# Nanobody mutants at the surface of a yippee-like protein

The target is protein yippee-like from Mesangiospermae, possibly a single domain of it.

Target sequence: MGRLYIETVQNSGGEGGEGRVRKIFKCKWCKVEFASYYDILSKDFQGRFGRAYLFRNVVNISLGPSEERLLVSGWHTVCDIYCTSCQQILGWKYEKAYEESQKYKEGMYILEKERMLKEGW

Starting nanobody, numbered sequentially along the chain: QVQLVESGGGLVQAGGSLRLSCAASGRTSRLYAMGWFRQAPGKEREFVAAINLSSGSTYYADSVKGRFTISRDNAKNTVYLQMNSLKPEDTAVYYCAAGEGDDFQVNVSSQFNYWGQGTQVTVSS

Here is the predicted structure of the unmutated complex.
């Protein structure tokens, strides 16, 4: 059994002696923090349950089993991701993309917009 | 809303060919993939083929690979399934499906948003 550990999302701290507004995505249900707005790589994704964003870094999630899936963009190895606090499914993590044009997604995370709240804007 | 209309089904001898068509109408600009599934009596609906409407990449079930070809028209509103070297085991109702989600599983029927009414393909021995 793994030990639960809750982190605080690291936002961009400052620009030239000033901080940016802290913009965080949080679990819709239990409010733990998942990701910084500034780690969005793309807003052009669409998951099964609505709009989804691709992130370079996500915290406070646990990984489901690794599975091969035939996606619209070809074969990938992915795992579903869940909130570590409340176990709600949030999206998925790309582990391997078999098509060269899709390899930019490896190691990146999809969080579905309808499963998150925004803080800071 | 998207409507899908299949055509081209029928009765054919084993070894023969058929070409199915599926025309999509309505708000088609958000479709990311279209595909074909089939269902024989007493069996679950199974994946046949899919095409990524943007890239043109195609995917096939192992049981039809090399015999069936999925393609699309230039407007990306109509997809075709060319079925060659047909076998009695290919007998089924063939359904066209379309999906809006990016990176959904194209070989899982529950992942698709829109379905046609189906067209019967019967392959006699």
């Amino acid at each position: 059994m793994g030990r639960l550990y809750i982190e605080t999302v690291q936002n961009s701290g400052g620009e030239g002696g000033e901080g940016r507004v802290r913009k965080i995505f949080k679990c819709k249900w239990c409010k733990v923090e998942f990701a910084s707005y500034y780690d969005i790589l793309s807003k052009d994704f669409q998951g099964r349950f609505g709009r989804a964003y691709l992130f370079r870094n996500v915290v406070n999630i646990s990984l489901g089993p690794s599975e091969e899936r035939l996606l619209v963009s070809g074969w990938h190895t992915v795992c579903d991701i869940y909130c570590t606090s409340c176990q709600q499914i949030l999206g998925w993590k790309y582990e391997k993309a078999y098509e060269e044009s899709q390899k930019y997604k490896e190691g990146m995370y999809i969080l579905e917009k309808e499963r998150m709240l925004k803080e800071g804007w | 809303q998207v409507q899908l209309v299949e055509s081209g089904g029928g009765l054919v001898q084993a070894g023969g060919s058929l070409r199915l068509s599926c025309a999509a109408s309505g708000r088609t600009s958000r479709l990311y993939a279209m595909g074909w599934f089939r269902q024989a009596p007493g069996k679950e609906r199974e994946f046949v083929a899919a095409i990524n409407l943007s890239s043109g990449s195609t995917y096939y079930a192992d049981s039809v690979k090399g015999r069936f070809t999925i393609s699309r028209d230039n407007a990306k509103n109509t997809v075709y399934l060319q079925m060659n070297s047909l076998k009695p085991e290919d007998t089924a109702v063939y359904y066209c499906a379309a999906g809006e989600g990016d990176d959904f599983q194209v070989n899982v029927s529950s992942q698709f948003n829109y379905w046609g009414q189906g067209t019967q393909v019967t392959v006699s021995s």

Nothing here has been tested in the laboratory, and all structures and effects on binding are computed.

## The target's Asp44–Gln46 and Arg69–Gly74 segments

The first mutant changes tyrosine 32 to lysine in CDR1, and aspartate 102 to asparagine and glutamine 105 to arginine in CDR3. Tyr32 grazes target Asp44 and Val72, Asp102 rests on target Phe45 and pairs backbones with Gln46, and Gln105 lies against target Arg69. The mutant is predicted to bind far more tightly and becomes the incumbent, carrying all three mutations forward. Lys32 forms a salt bridge with target Asp44, and Asn102 adds hydrogen bonds to that residue's backbone. Arg105 reaches target Leu71, although it sits near the like charge of Arg69. Adding a positive charge and removing a negative one near Asp44 plausibly helps, but the contributions cannot be separated.

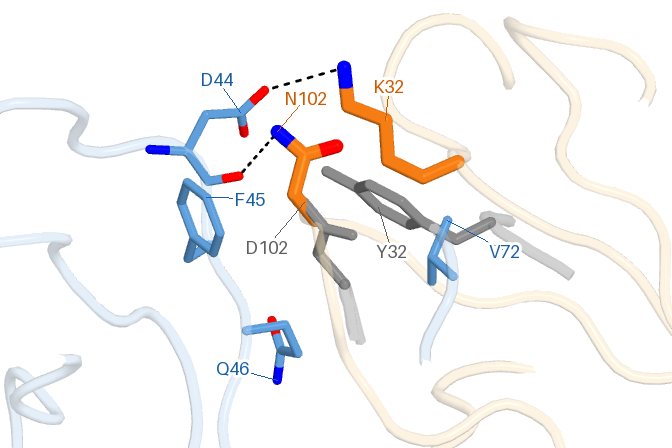
Aspartate 102 to asparagine and tyrosine 32 to lysine near target Asp44, Phe45, Gln46 and Val72, with old side chains gray, new ones orange and target residues blue. These views use one predicted model apiece and draw its polar contacts as dashes; some don't hold up in repeat predictions, and the text doesn't count them.

The next mutations are tyrosine 59 to phenylalanine in CDR2 and valine 106 to methionine in CDR3. Tyr59 contacts target Leu70 and Gly74 and hydrogen-bonds to the backbone of Val72 and Gly74. Val106 pairs backbones with target Leu70 and nestles against Leu70, Leu71 and Val72. The pair is computed to be unfavorable. Met106 keeps the valine's contacts, whereas Phe59 keeps the packing but loses the hydrogen bonds, which makes the missing hydroxyl the likelier cause.

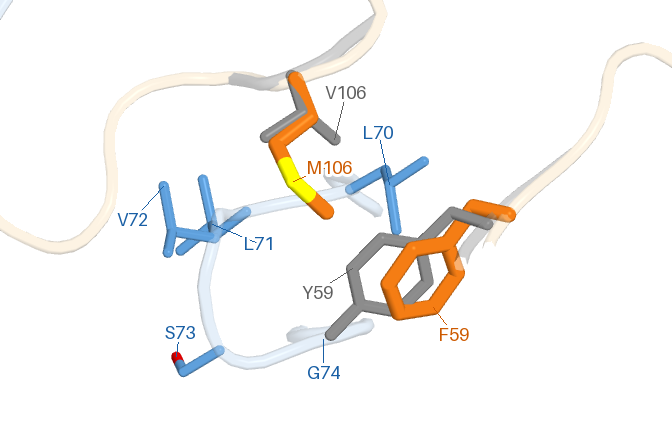
Valine 106 to methionine and tyrosine 59 to phenylalanine beside target Leu70 to Gly74.

Within CDR3, another mutant takes glutamate 100 to glutamine, asparagine 107 to isoleucine and asparagine 113 to arginine. Glu100 and Asn113 only brush target Gln46, while Asn107 leans on target Leu70. Predicted binding is much weaker. Gln100 and Arg113 find no lasting partner, and Ile107 merely grazes target Leu71. Binder Ala33 and Val106 also lose target Val72, and framework Phe47 loses target Leu70, suggesting a shift across the hydrophobic patch.

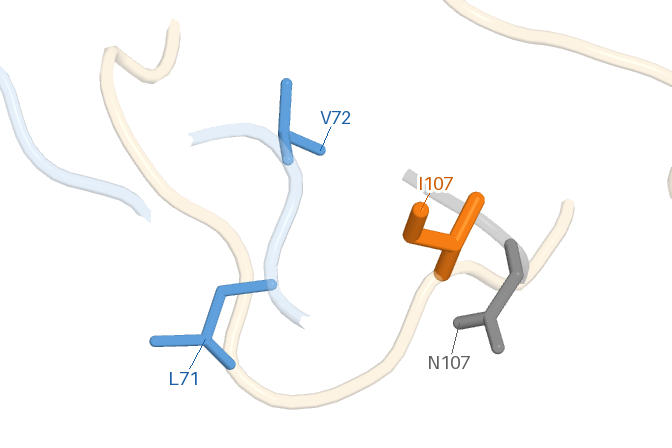
Asparagine 107 to isoleucine near target Leu71 and Val72, with the old binder laid onto the new pose.

## Binder position 59 and the middle of CDR3

Tyrosine 59 to valine is combined with phenylalanine 104 to leucine. The tyrosine bonds to the target backbone at Val72 and Gly74, and Phe104 contacts target Gln46 and Val72, pairing backbones with the latter. This combination is computed to be strongly unfavorable. Val59 retains only target Leu70, and Leu104 keeps the backbone pairing and Gln46 but no longer packs against Val72. Binder Asp103 also loses its bond to the backbone of target Ser73. The smaller side chains probably leave this region underfilled, despite a new bond from binder Gln111 to the backbone of target Gly47.

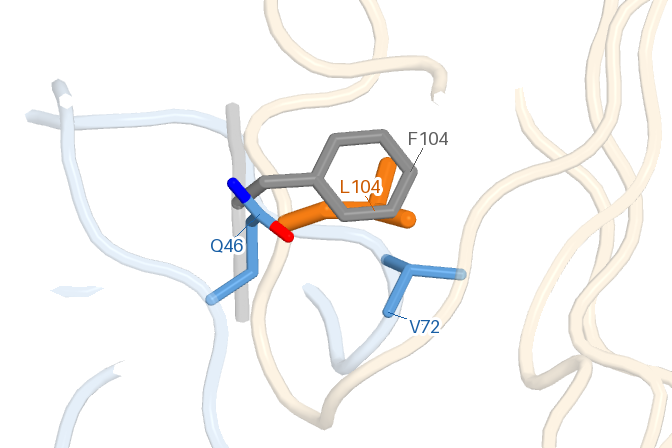
Phenylalanine 104 to leucine beside target Gln46 and Val72.

A further mutant changes aspartate 103 to asparagine and asparagine 113 to lysine. Asp103 lies against target Phe45 and Leu71, hydrogen-bonds to Ser73 and Tyr94, and forms a salt bridge with target Lys105. Asn113 skims target Gln46. The model predicts far weaker binding. Asn103 holds only Phe45 and Tyr94, Lys113 has no stable contact, and the bridge from binder Lys32 to target Asp44 disappears. Asparagine is nearly the same shape as aspartate, so the lost charge is a likely cause, although the mutation at 113 may contribute.

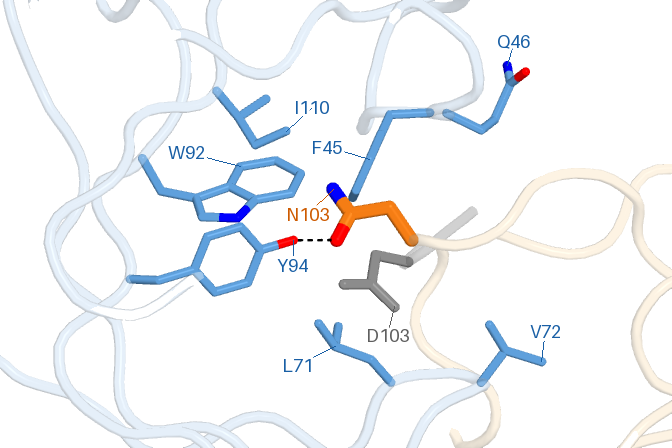
Aspartate 103 to asparagine among target Phe45, Leu71, Val72, Trp92 and Tyr94.

Tyrosine 59 to arginine comes with arginine 105 to lysine. Tyr59 spans target Leu70 to Gly74, and binder Arg105 lies along target Arg69 and Leu71. Together they are computed to be highly unfavorable. Arg59 touches only Leu70, and the new lysine leaves Leu71 and sits near the positive charges of both Arg48 and Arg69 on the target. Binder Val106 loses its backbone pairing with Leu70. Arginine can donate hydrogen bonds, but it apparently cannot place them as the rigid tyrosine does.

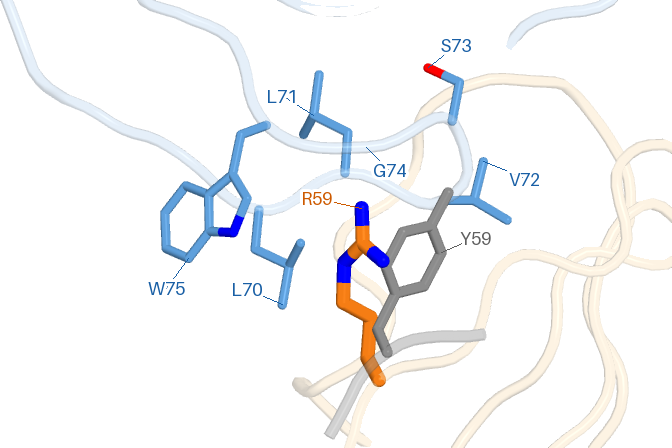
Tyrosine 59 to arginine alongside target Leu70 to Trp75.

Next come tyrosine 59 to leucine and asparagine 102 to leucine. Both old residues bond to the target backbone, Tyr59 at Val72 and Gly74, and Asn102 at Asp44 and Gln46. The mutant is predicted to bind much more weakly. Leu59 contacts only target Leu70. Leu102 rests against target Asp44 and Phe45 and still pairs with Gln46, but the hydrogen bonds to Asp44 are gone, as is the salt bridge from binder Lys32. Nonpolar contact seems a poor replacement for these bonds.

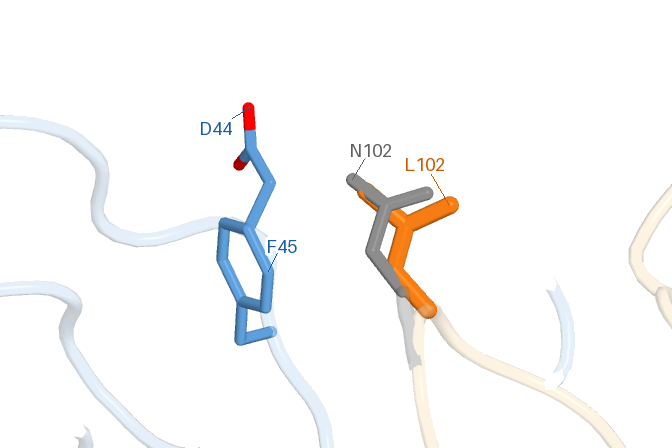
Asparagine 102 to leucine next to target Asp44 and Phe45.

Phenylalanine 104 to leucine returns, now with asparagine 107 to phenylalanine. Phe104 sits against target Gln46 and Val72, and Asn107 against target Leu70. The computed effect is unfavorable. Both new residues keep their predecessors' partners, so their own contacts do not explain the result. Elsewhere, binder Ala33, Phe47 and Tyr59 lose their packing against target Val72, Leu70 and Gly74, respectively, which may reflect a poorer overall fit.

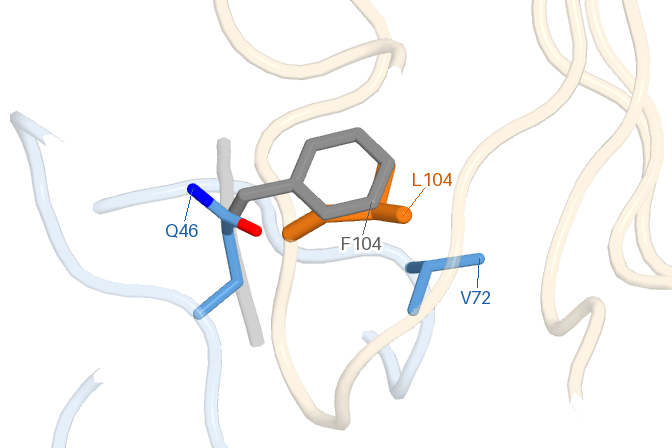
Phenylalanine 104 to leucine, with target Gln46 and Val72 drawn.

## Charges near the target's arginines

Two mutations at the rim are arginine 30 to serine in CDR1 and glutamine 111 to glutamate in CDR3. Arg30 lies near the like charge of target Arg51, and Gln111 brushes target Gly47 and Arg48. This mutant is predicted to bind more tightly, and it becomes the incumbent with both mutations. Ser30 makes no lasting contact, and Glu111 only grazes Arg48, without a salt bridge. Binder Arg105 leaves target Leu71 and comes near Arg48. The gain probably reflects less repulsion from Arg51, a better charge match near Arg48, or both.

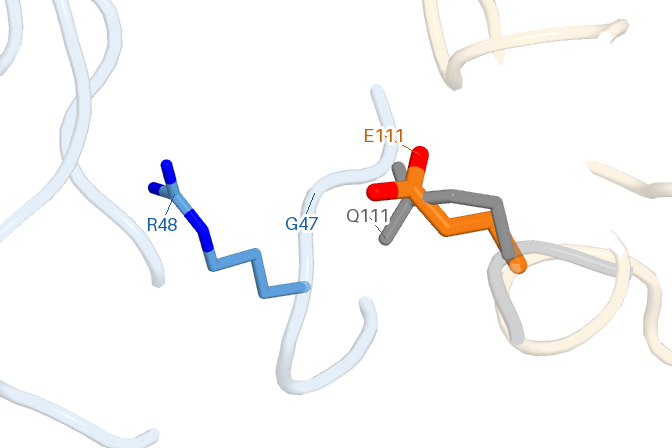
Glutamine 111 to glutamate near target Gly47 and Arg48.

The following mutant changes asparagine 102 to glycine, phenylalanine 104 to leucine and arginine 105 to glutamate. Asn102 engages target Asp44 to Gln46, Phe104 contacts target Gln46 and Val72, and Arg105 sits near target Arg48 and Arg69. The set is computed to be very unfavorable. Gly102 and Leu104 keep only their backbone pairings with Gln46 and Val72, respectively. Glu105 lies against Arg69 and Leu71 but forms no salt bridge. Any relief of repulsion appears to be outweighed by lost packing and, perhaps, the flexibility of glycine.

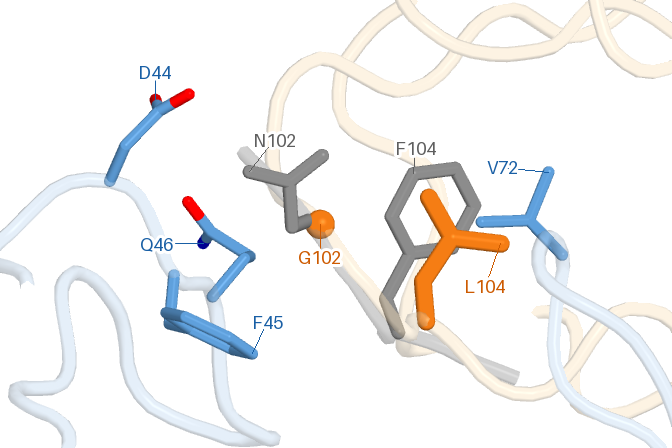
Asparagine 102 to glycine and phenylalanine 104 to leucine near target Asp44, Phe45, Gln46 and Val72.

## CDR3 and its neighbors

Alanine 33 to serine in CDR1 is paired with aspartate 103 to proline. Ala33 touches target Val72, and Asp103 bonds with target Ser73, Tyr94 and Lys105. The prediction is for far weaker binding. The model cannot place this mutant reliably, so its contacts are unknown. Proline removes the carboxylate and constrains the backbone, which could disrupt the loop, though a polar serine beside Val72 may also matter.

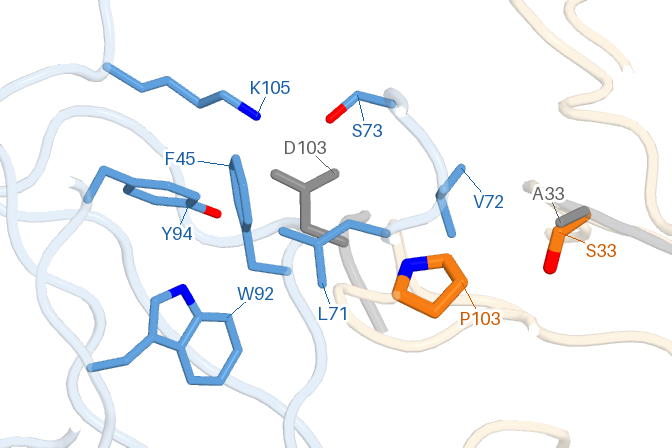
Aspartate 103 to proline and alanine 33 to serine, laid onto the earlier design's pose, near target Val72, Ser73, Tyr94 and Lys105.

Another mutant combines tyrosine 59 to phenylalanine, aspartate 103 to tryptophan and phenylalanine 104 to tyrosine. Tyr59 and Asp103 make polar contacts around target Val72 to Gly74, and Phe104 lies against target Gln46 and Val72. These mutations are computed to be strongly unfavorable. Again no dependable binding pose emerges. A bulky, neutral tryptophan probably fits the aspartate's polar site poorly, and the hydroxyl at 59 is missing as well.

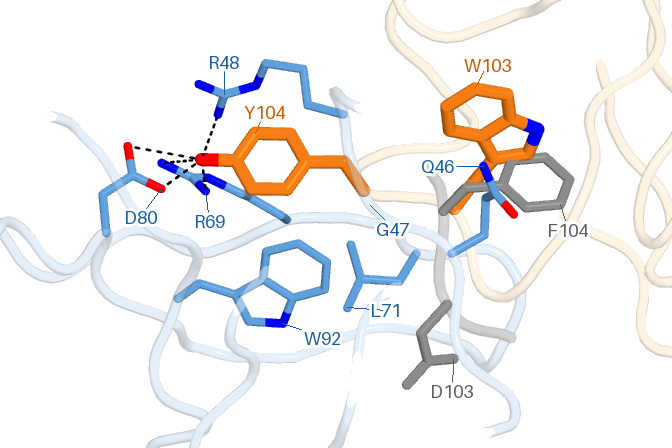
Phenylalanine 104 to tyrosine and aspartate 103 to tryptophan, with target Gln46, Arg48, Arg69, Leu71 and Trp92 drawn.

Starting residues are restored by asparagine 102 to aspartate, arginine 105 to glutamine and glutamate 111 to glutamine. In the incumbent, Asn102 bonds to target Asp44, Arg105 lies against target Arg69, and Glu111 skims target Arg48. The mutant is predicted to bind far more weakly. Gln105 and Gln111 keep those partners, but Asp102 loses the bonds to Asp44. Binder Lys32, although still present, no longer bridges to Asp44. An acid at 102 may repel that target residue, so the lysine's benefit could depend on its surroundings.

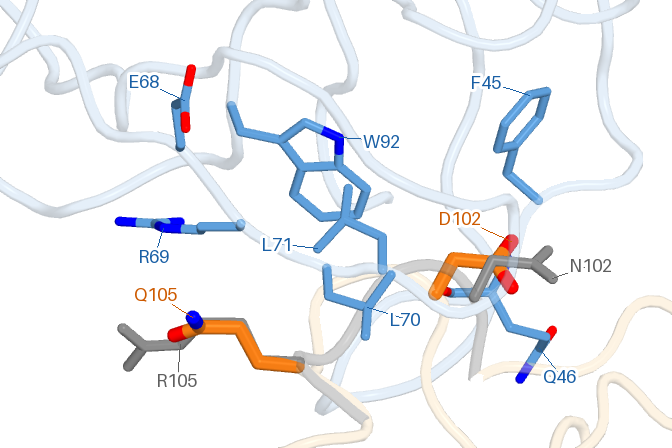
Asparagine 102 to aspartate and arginine 105 to glutamine near target Phe45, Gln46, Arg69 and Leu71, with the old binder laid onto the new pose.

Phenylalanine 104 to serine is tried with valine 106 to tyrosine. Both old side chains contact target Val72, and Val106 also covers Leu70 and Leu71. The computed effect is highly unfavorable. Ser104 keeps Gln46 and its backbone pairing but no longer packs against Val72. Tyr106 retains the valine's packing partners but loses the backbone pairing with Leu70. A smaller side chain at 104 and a larger one at 106 likely distort the fit, and a new salt bridge from binder Glu100 to target Arg51 does not compensate.

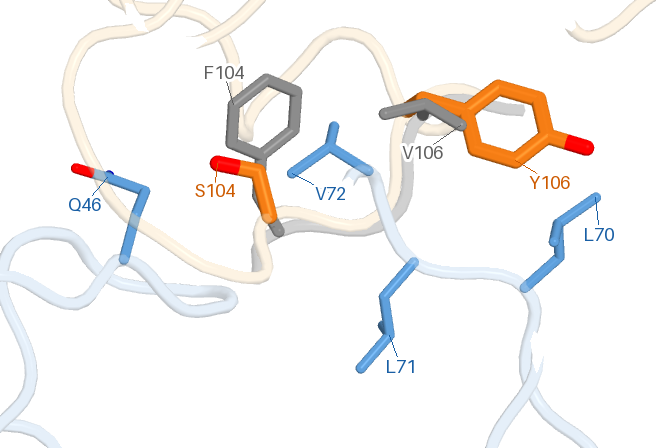
Phenylalanine 104 to serine and valine 106 to tyrosine beside target Gln46, Leu70, Leu71 and Val72.

Glycine 101 to glutamine is combined with asparagine 113 to leucine. Gly101 lightly touches target Asp44 to Gln46, Arg51 and Val72, and Asn113 brushes Gln46. Much weaker binding is predicted. Gln101 settles against Gln46, and Leu113 has no lasting partner. The contacts offer little explanation, although either mutation could alter the shape of CDR3.

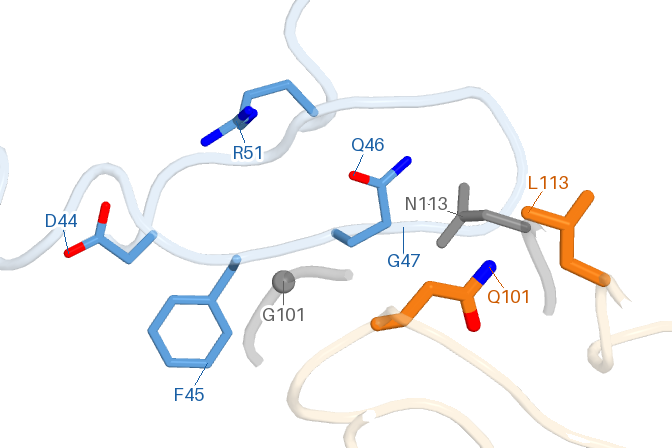
Glycine 101 to glutamine and asparagine 113 to leucine near target Asp44, Phe45, Gln46 and Arg51.

## The whole interface

The best design carries arginine 30 to serine, tyrosine 32 to lysine, aspartate 102 to asparagine, glutamine 105 to arginine and glutamine 111 to glutamate. It is predicted to bind far more tightly than the starting nanobody, with a confidently modelled interface.

Final sequence: QVQLVESGGGLVQAGGSLRLSCAASGRTSSLKAMGWFRQAPGKEREFVAAINLSSGSTYYADSVKGRFTISRDNAKNTVYLQMNSLKPEDTAVYYCAAGEGNDFRVNVSSEFNYWGQGTQVTVSS

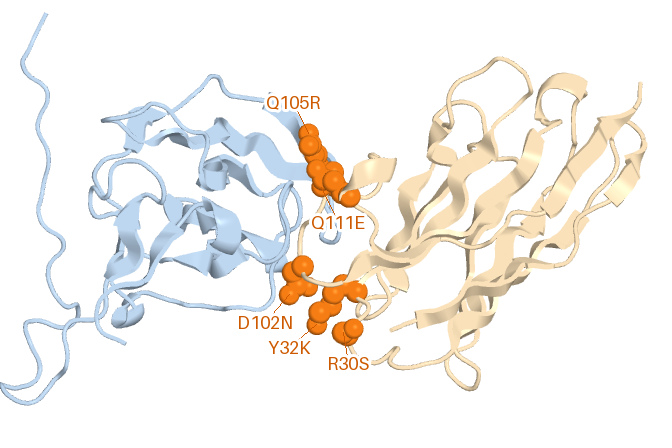
The final complex, with the target pale blue, the binder pale orange and side chains that differ from the start as orange spheres.

The predictions favor a CDR3 whose backbone pairs with target Asp44, Gln46, Leu70 and Val72. Binder Asp103 supplies a small acidic side chain for target Ser73, Tyr94 and Lys105. Phe104 and a compact Val106 cover the hydrophobic Leu70–Val72 stretch, supported by Ala33 and Asn107, while Asn52 bonds to the backbone of Val72. Position 59 is best served by tyrosine, whose ring and hydroxyl provide both packing and hydrogen bonds.

Around target Asp44, the predictions favor lysine at binder position 32 together with a neutral, polar asparagine at 102. At the rim they favor an uncharged residue at 30 combined with an acid at 111. Binder Arg105 is tolerated beside the target's arginines, but its own value is unresolved.

The changes to avoid are those that remove the charge at 103 or the hydroxyl at 59, shrink Phe104, enlarge Val106, or replace Gly101, Asn102 or Asn113. Each occurs only alongside other mutations, so the evidence is strongest at 59, 102, 103 and 104, where different replacements repeatedly accompany weaker predicted binding.